# Substitutions in a nanobody against a Gemmata coiled-coil protein

The target is a coiled coil domain-containing protein from Gemmata, possibly just one domain of it, and the binder is a nanobody (VHH). All structures here come from modelling, and each effect on binding is predicted from a modelled interface, with nothing measured.

Target sequence: MLRTCVSCCALMIAGLTIGCNQSKDTTKDTKVTSTKKDELVIAYKGDLGKLEKQVDELKTKAEKAAGGEKAKLDAQLKDAGAKRDAAKKKLDELEKAAADKWEAVSKEAATAFDDLKKAVKE

Starting nanobody: QVQLVESGGGLVRTGGSLRLSCAASGSISLIISTKWYRQAPGLQREWIATIYLGGLVKYASSVEGRFTGSRENEETVYLYLNNLEPEDTAVYYCEVLLLDAEGTYWGQGTQVTVSS

Residues are numbered sequentially along each chain, without an antibody numbering scheme.

The starting design sets all three binding loops (CDRs) against a helical stretch of the target. In CDR1, Leu30 rests on target Tyr44 and Ile32 on target Lys36, Glu39 and Leu40, while Ser33 forms a hydrogen bond and Lys35 a salt bridge with that same Glu39. In CDR2, Tyr52 covers target Glu39, Ile42 and Ala43, and Leu53 meets target Ala43 and Asp47.

In CDR3, the backbones of Leu98, Leu99 and Ala101 hydrogen-bond to target Lys36, Leu97 lies against target Lys36 and Glu39, and Leu99 also touches target Leu40. Framework residue Glu74 forms a salt bridge with target Lys117.

Each step modifies the best design so far, called the reference, and is compared with it.

## 1. What does L98Y do in CDR3?

Predicted affinity stays about the same, and the starting design remains the reference. Tyr98 keeps the hydrogen bond to target Lys36, which comes from the backbone and so needs no particular side chain. The pose shifts, and the nanobody loses its Leu30 contact with target Tyr44 and its Glu74 salt bridge with target Lys117, at no evident net cost.

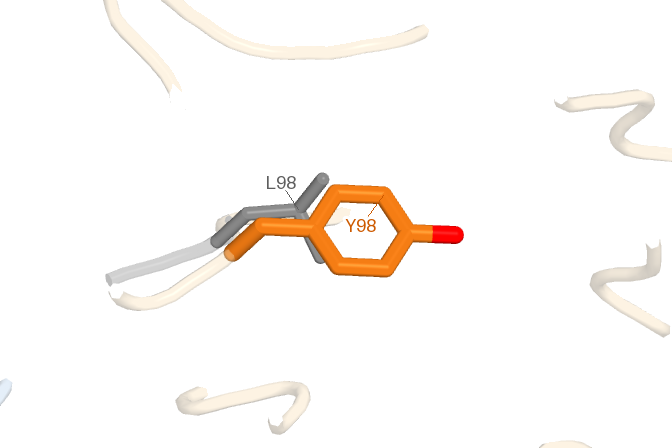
Close-up of L98Y, with the old side chain gray and the new one orange; target residues, blue in these views, are too distant to be drawn here. Only one of the repeated predictions is pictured each time, with dashes for its possible hydrogen bonds; the discussion ignores those that don't recur across predictions.

## 2. How does L56T fare in CDR2?

Predicted affinity rises, and this variant becomes the reference. Leu56 only grazes target Ile42, whereas Thr56 settles against it in a shifted pose. The shorter, branched side chain may let the loop sit more snugly on this hydrophobic residue.

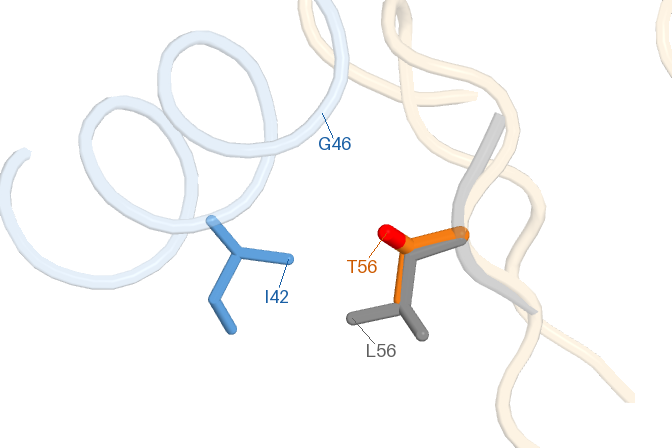
L56T near target Ile42 and Gly46, with the old binder laid onto the new pose.

## 3. What follows from Y52T in CDR2?

Predicted affinity falls sharply, so Tyr52 stays. Its ring spans target Glu39, Ile42 and Ala43, and with threonine in its place the nanobody cannot be positioned reliably. The small side chain probably cannot cover this largely nonpolar patch.

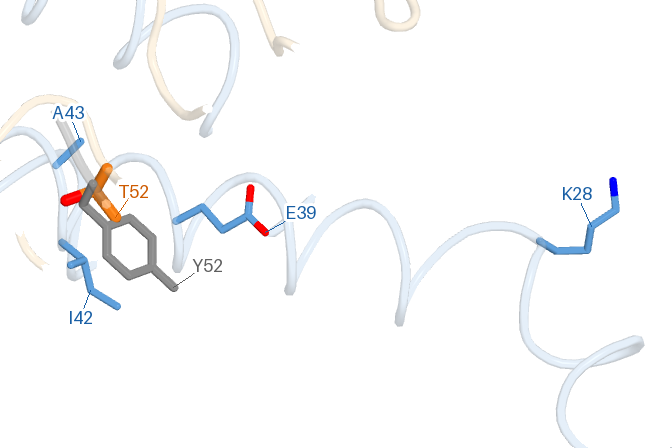
Y52T with target Lys28, Glu39, Ile42 and Ala43.

## 4. What happens with T56R?

A large fall in predicted affinity leaves Thr56 in place. The pose shifts, and Arg56 merely brushes target Ile42, against which threonine sits closely. A long, charged side chain seems a poor match for this hydrophobic contact.

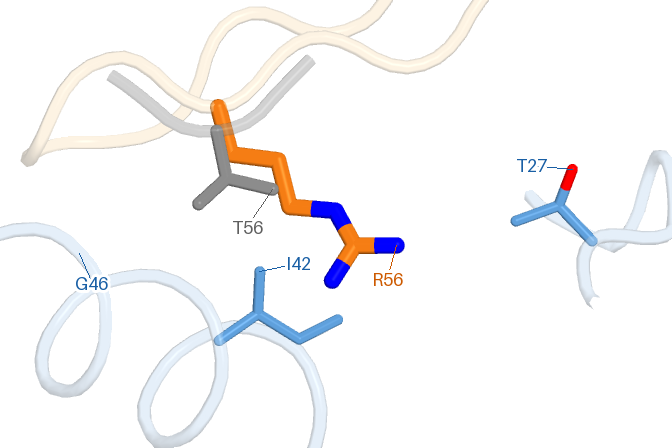
T56R with target Thr27, Ile42 and Gly46.

## 5. How does Y52H compare with the reference?

Predicted affinity falls steeply, and the substitution is dropped. No dependable pose emerges with His52. Histidine is aromatic but smaller and more polar than tyrosine, so a ring alone appears insufficient to cover target Glu39, Ile42 and Ala43.

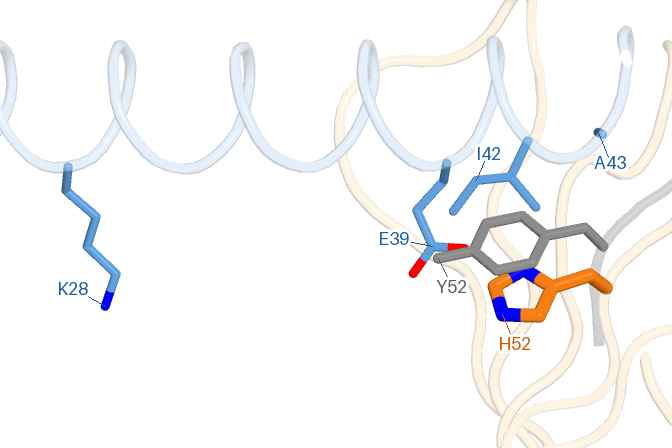
Y52H with target Lys28, Glu39, Ile42 and Ala43.

## 6. What is the effect of L99F in CDR3?

The substitution raises predicted affinity and joins Thr56 in the reference. Phe99 preserves the backbone hydrogen bond to target Lys36 and the contact with target Leu40, and it also reaches target Ser106 and Ala110. These small residues plausibly leave room for a broad ring to bridge two helical stretches. The pose shifts and the nanobody's Leu30 loses its hold on target Tyr44, but the trade is favorable overall.

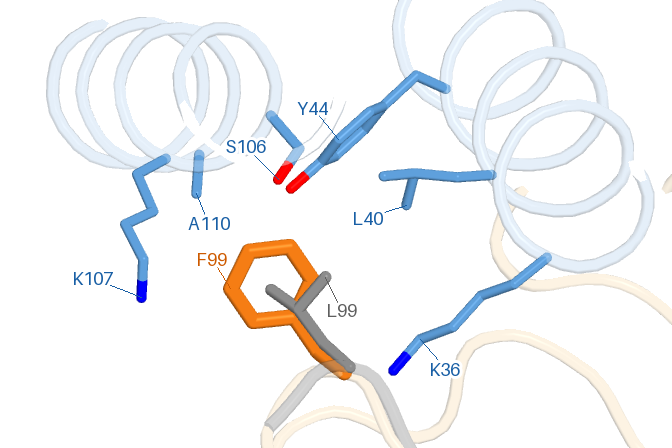
L99F among target Lys36, Leu40, Tyr44, Ser106, Lys107 and Ala110.

## 7. What comes of I32V+L98N, in CDR1 and CDR3?

Predicted affinity falls a long way, and neither substitution is kept. In the reference, Ile32 lies against target Glu39 and Leu40, and the Leu98 backbone bonds to target Lys36. The variant has no trustworthy pose. Valine trims one carbon and asparagine puts a polar group in place of a hydrophobic one, but this step cannot separate their effects.

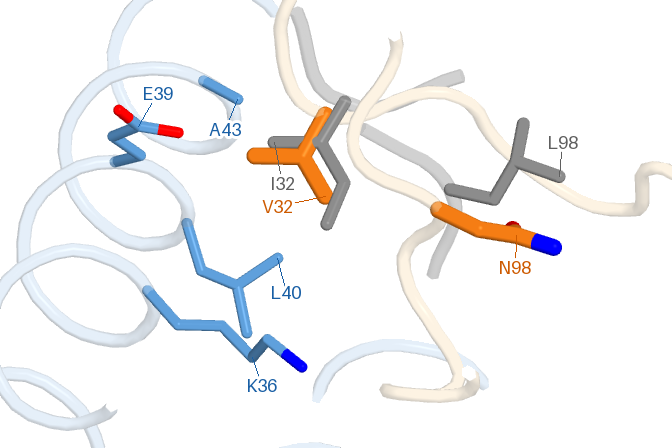
I32V+L98N with target Lys36, Glu39, Leu40 and Ala43.

## 8. What does I32G do?

It brings a large fall in predicted affinity, so Ile32 remains. Glycine removes the whole side chain that meets target Glu39 and Leu40, and the placement of the nanobody becomes uncertain. Lost hydrophobic contact and a more flexible CDR1 are both plausible causes.

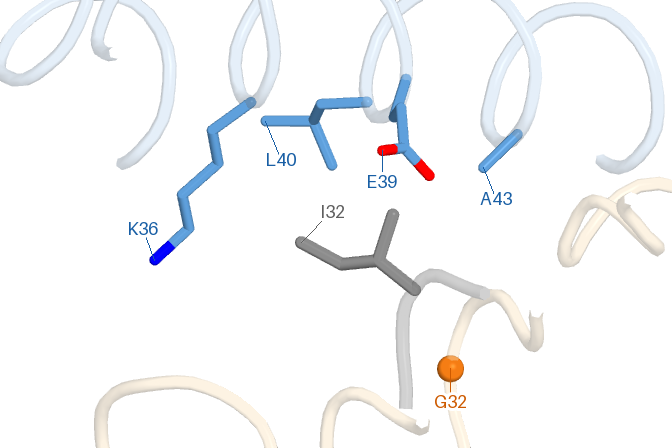
I32G near target Lys36, Glu39, Leu40 and Ala43, with the variant laid onto the earlier design's pose.

## 9. How does I32D+S33R fare in CDR1?

Predicted affinity falls heavily, and the reference stands. The nanobody adopts a different pose in which neither new residue holds a consistent contact. Gone are Ile32's fit against target Glu39 and Leu40 and Ser33's hydrogen bond to that glutamate. Aspartate could be repelled by Glu39, and arginine may be too long despite its complementary charge, but neither is tested alone.

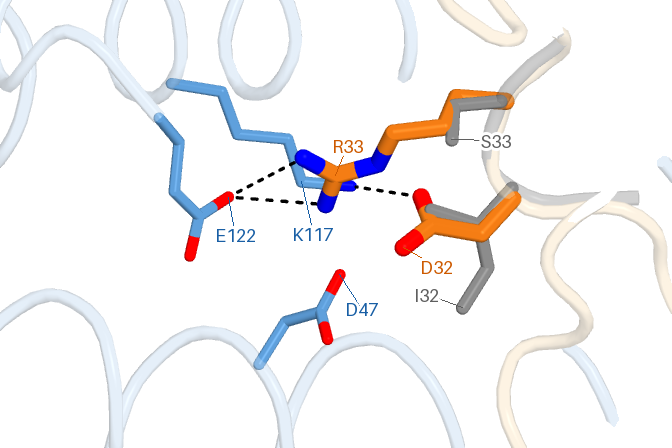
I32D+S33R with target Asp47, Lys117 and Glu122, the old binder laid onto the new pose.

## 10. What happens with S33N+L53P, in CDR1 and CDR2?

The pair is set aside after a steep fall in predicted affinity. Ser33's hydrogen bond to target Glu39 and Leu53's contact with target Ala43 give way to an unresolved pose. Asparagine may misplace the hydrogen-bond donor, or proline may distort CDR2, and either could account for the result.

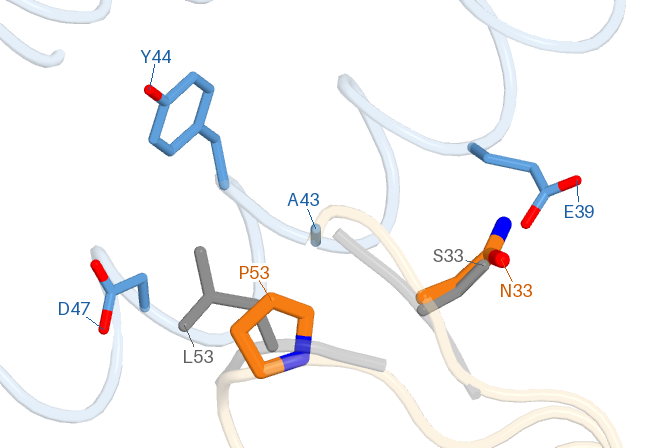
S33N+L53P near target Glu39, Ala43, Tyr44 and Asp47, with the variant laid onto the earlier design's pose.

## 11. What is the effect of G54V in CDR2?

Predicted affinity falls sharply, so Gly54 stays. The glycine skims target Ala43, Gly46, Asp47 and Lys50, while the valine variant cannot be placed with confidence. There may be no room for a side chain so near the helix, or the loop may need a backbone shape that glycine adopts most easily.

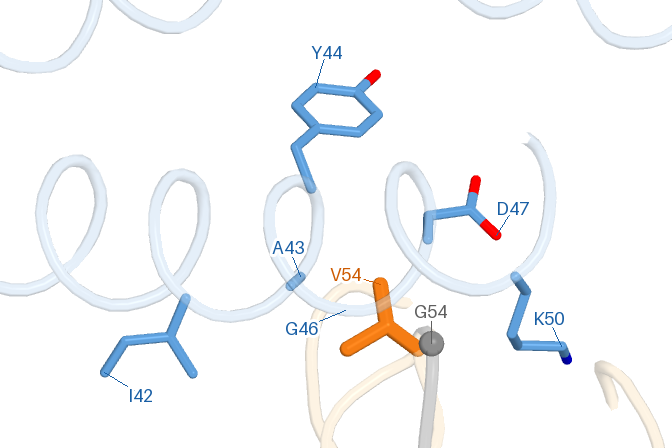
G54V near target Ile42, Ala43, Tyr44, Gly46, Asp47 and Lys50, with the variant laid onto the earlier design's pose.

## 12. How does T56Y+F99L compare with the reference?

Predicted affinity falls far below it, so Thr56 and Phe99 are retained. Leu99 keeps its contacts with target Lys36 and Leu40 but no longer reaches target Ser106 and Ala110. This undoes step 6 and probably explains part of the fall. Tyr56 still lies against target Ile42, so any cost of its bulk is not apparent from the contacts.

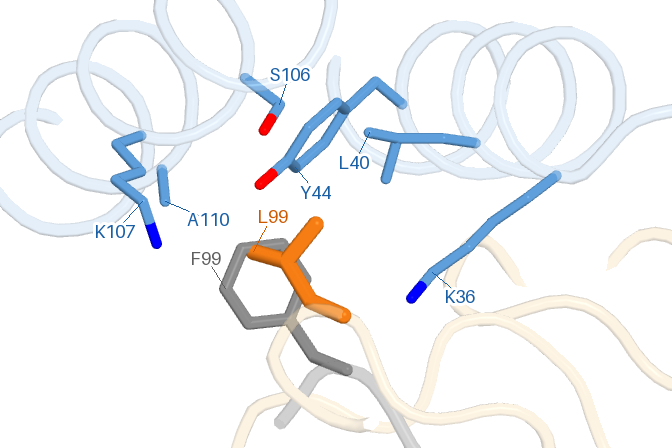
The F99L substitution among target Lys36, Leu40, Tyr44, Ser106, Lys107 and Ala110.

## 13. What follows from S33A+Y52G?

The fall in predicted affinity is large, and both substitutions are discarded. No reliable pose is found. Alanine lacks the hydroxyl with which Ser33 can bond to target Glu39, and glycine removes the ring covering target Glu39, Ile42 and Ala43. Steps 3 and 5 suggest that losing Tyr52 could suffice, leaving the cost of Ala33 unknown.

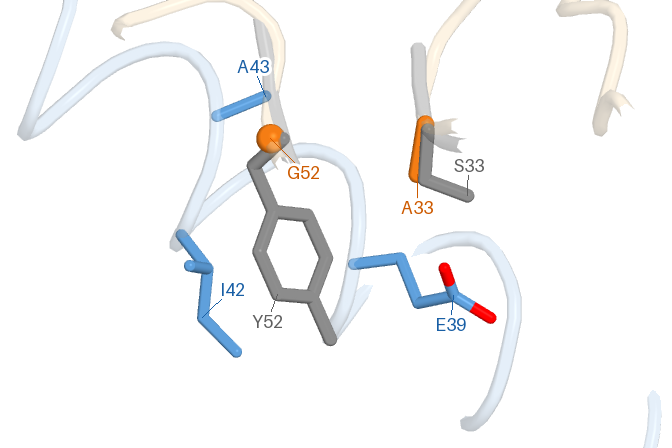
S33A+Y52G near target Glu39, Ile42 and Ala43, with the variant laid onto the earlier design's pose.

## 14. What comes of L30Q+L53G, in CDR1 and CDR2?

Predicted affinity rises, and both substitutions enter the reference. Where Leu30 hardly reaches target Tyr44, Gln30 rests against it and forms a hydrogen bond. Gly53 gives up leucine's close contact with target Ala43 and only skims that residue and Asp47, but the neighboring Gly54 gains a backbone hydrogen bond to target Lys50. A slimmer, more flexible CDR2 may approach the helix more easily, though this step cannot divide the credit.

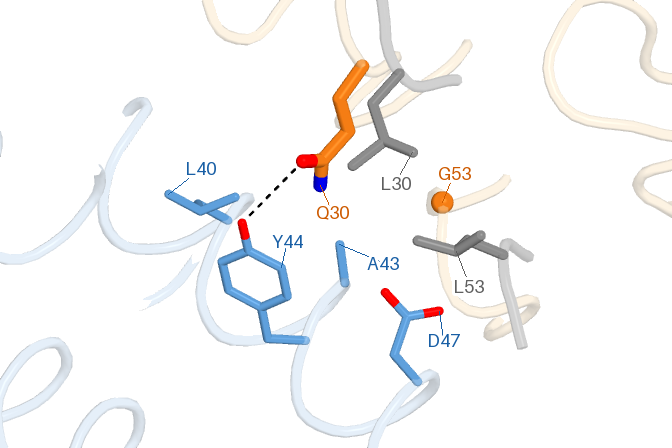
L30Q+L53G with target Leu40, Ala43, Tyr44 and Asp47.

## 15. What does G54S+D100S do, in CDR2 and CDR3?

Predicted affinity falls greatly, and the reference is unchanged. The pose is no longer well defined. Gly54 bonds through its backbone to target Lys50 in the reference, whereas Asp100 has no lasting target contact. Together with step 11, this makes Ser54 the likelier cause, although Asp100 could help shape CDR3.

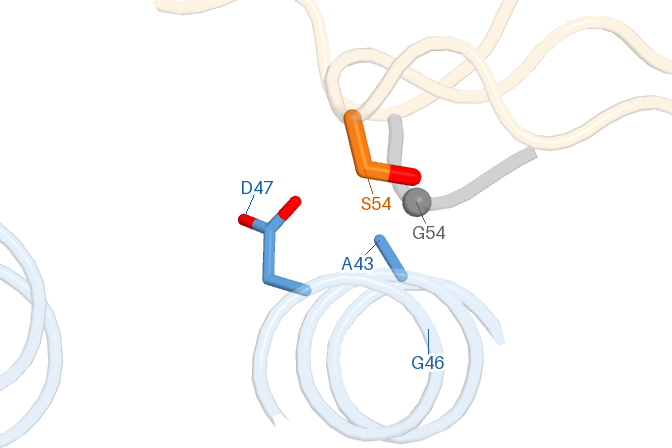
The G54S substitution with target Ala43, Gly46 and Asp47.

## 16. How does G54D fare?

Predicted affinity falls steeply, so Gly54 is kept. Aspartate could in principle pair with target Lys50, but it also brings negative charge near target Asp47, and the variant has no convincing pose. Since valine fares similarly without a charge, limited room or backbone geometry is the simpler inference.

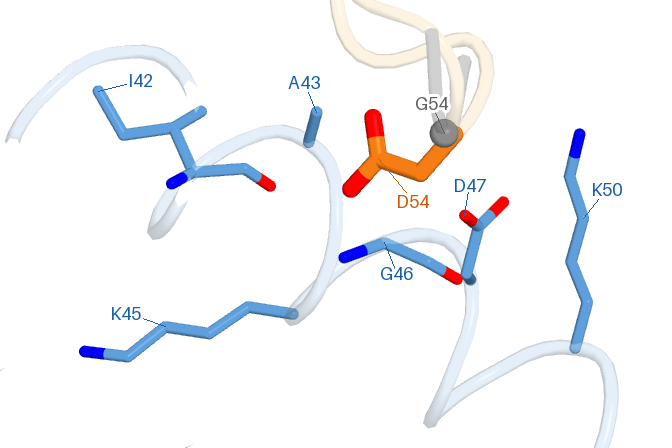
G54D near target Ile42, Ala43, Lys45, Gly46, Asp47 and Lys50, with the variant laid onto the earlier design's pose.

## 17. What happens with I32V alone?

Predicted affinity holds roughly level, and the reference keeps Ile32. In a shifted pose, Val32 still meets target Glu39 and Leu40 but loses isoleucine's contact with target Lys36. A slightly smaller branched hydrophobic residue seems adequate. This points toward L98N as the problem in step 7, although the reference has changed since then.

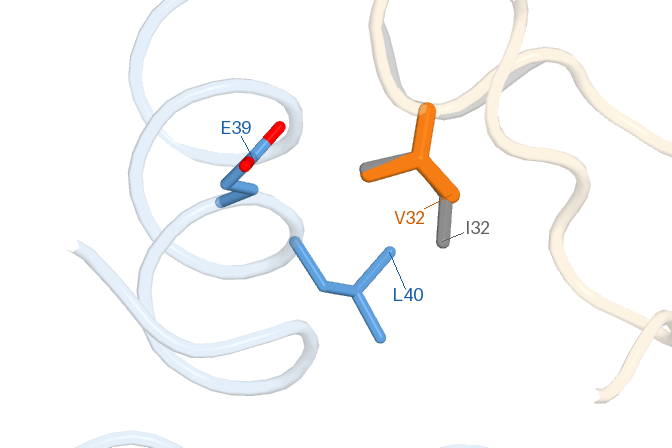
I32V with target Glu39 and Leu40, the old binder laid onto the new pose.

## 18. What is the effect of Q30S?

Predicted affinity is essentially unchanged, and Gln30 stays. The shorter Ser30 loses both the hydrogen bond and the close contact with target Tyr44. That interaction therefore seems to add little, which suggests that the gain in step 14 owes more to L53G, though that substitution is never tested alone.

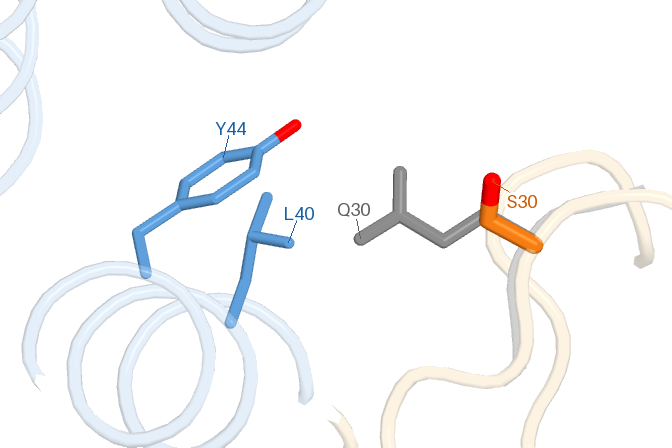
Q30S with target Leu40 and Tyr44.

## Which design ranks highest, and what does this target want?

The best design is the reference from step 14, carrying L30Q+L53G+L56T+L99F. Its predicted affinity is far higher than the starting design's, and its interface is modelled with confidence.

Final nanobody: QVQLVESGGGLVRTGGSLRLSCAASGSISQIISTKWYRQAPGLQREWIATIYGGGTVKYASSVEGRFTGSRENEETVYLYLNNLEPEDTAVYYCEVLLFDAEGTYWGQGTQVTVSS

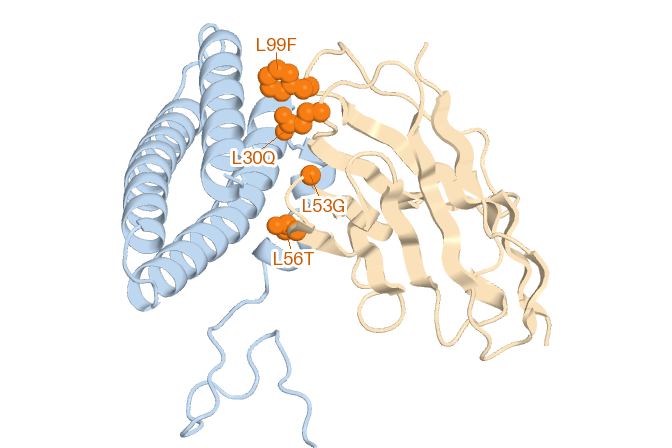
The whole final complex, with the target pale blue, the binder pale orange and the side chains that differ from the start as orange spheres.

The predictions favor a binder centered on the helical face from target Lys36 to Lys50. Target Lys36 takes backbone hydrogen bonds from binder positions 98, 99 and 101, with binder Leu97 alongside. Target Glu39 pairs with binder Ser33 and Lys35, though neither is varied alone.

Around these polar contacts, the predictions favor well-fitted side chains on the binder: tyrosine at 52 over target Ile42 and Ala43, isoleucine or valine at 32 against target Leu40, compact threonine at 56 against target Ile42, and phenylalanine at 99 reaching target Ser106 and Ala110. They also favor glycine at 54, and probably at 53, where CDR2 passes close to the helix. Position 30 accepts glutamine or serine, and position 98 leucine or tyrosine.

The changes to avoid, by these predictions, are shrinking the binder's Tyr52, adding a side chain at 54, removing the one at 32 and placing arginine at 56. Charges at 32 and 33, asparagine at 33 or 98, proline at 53 and tyrosine at 56 are also suspect, but each appears only alongside another substitution.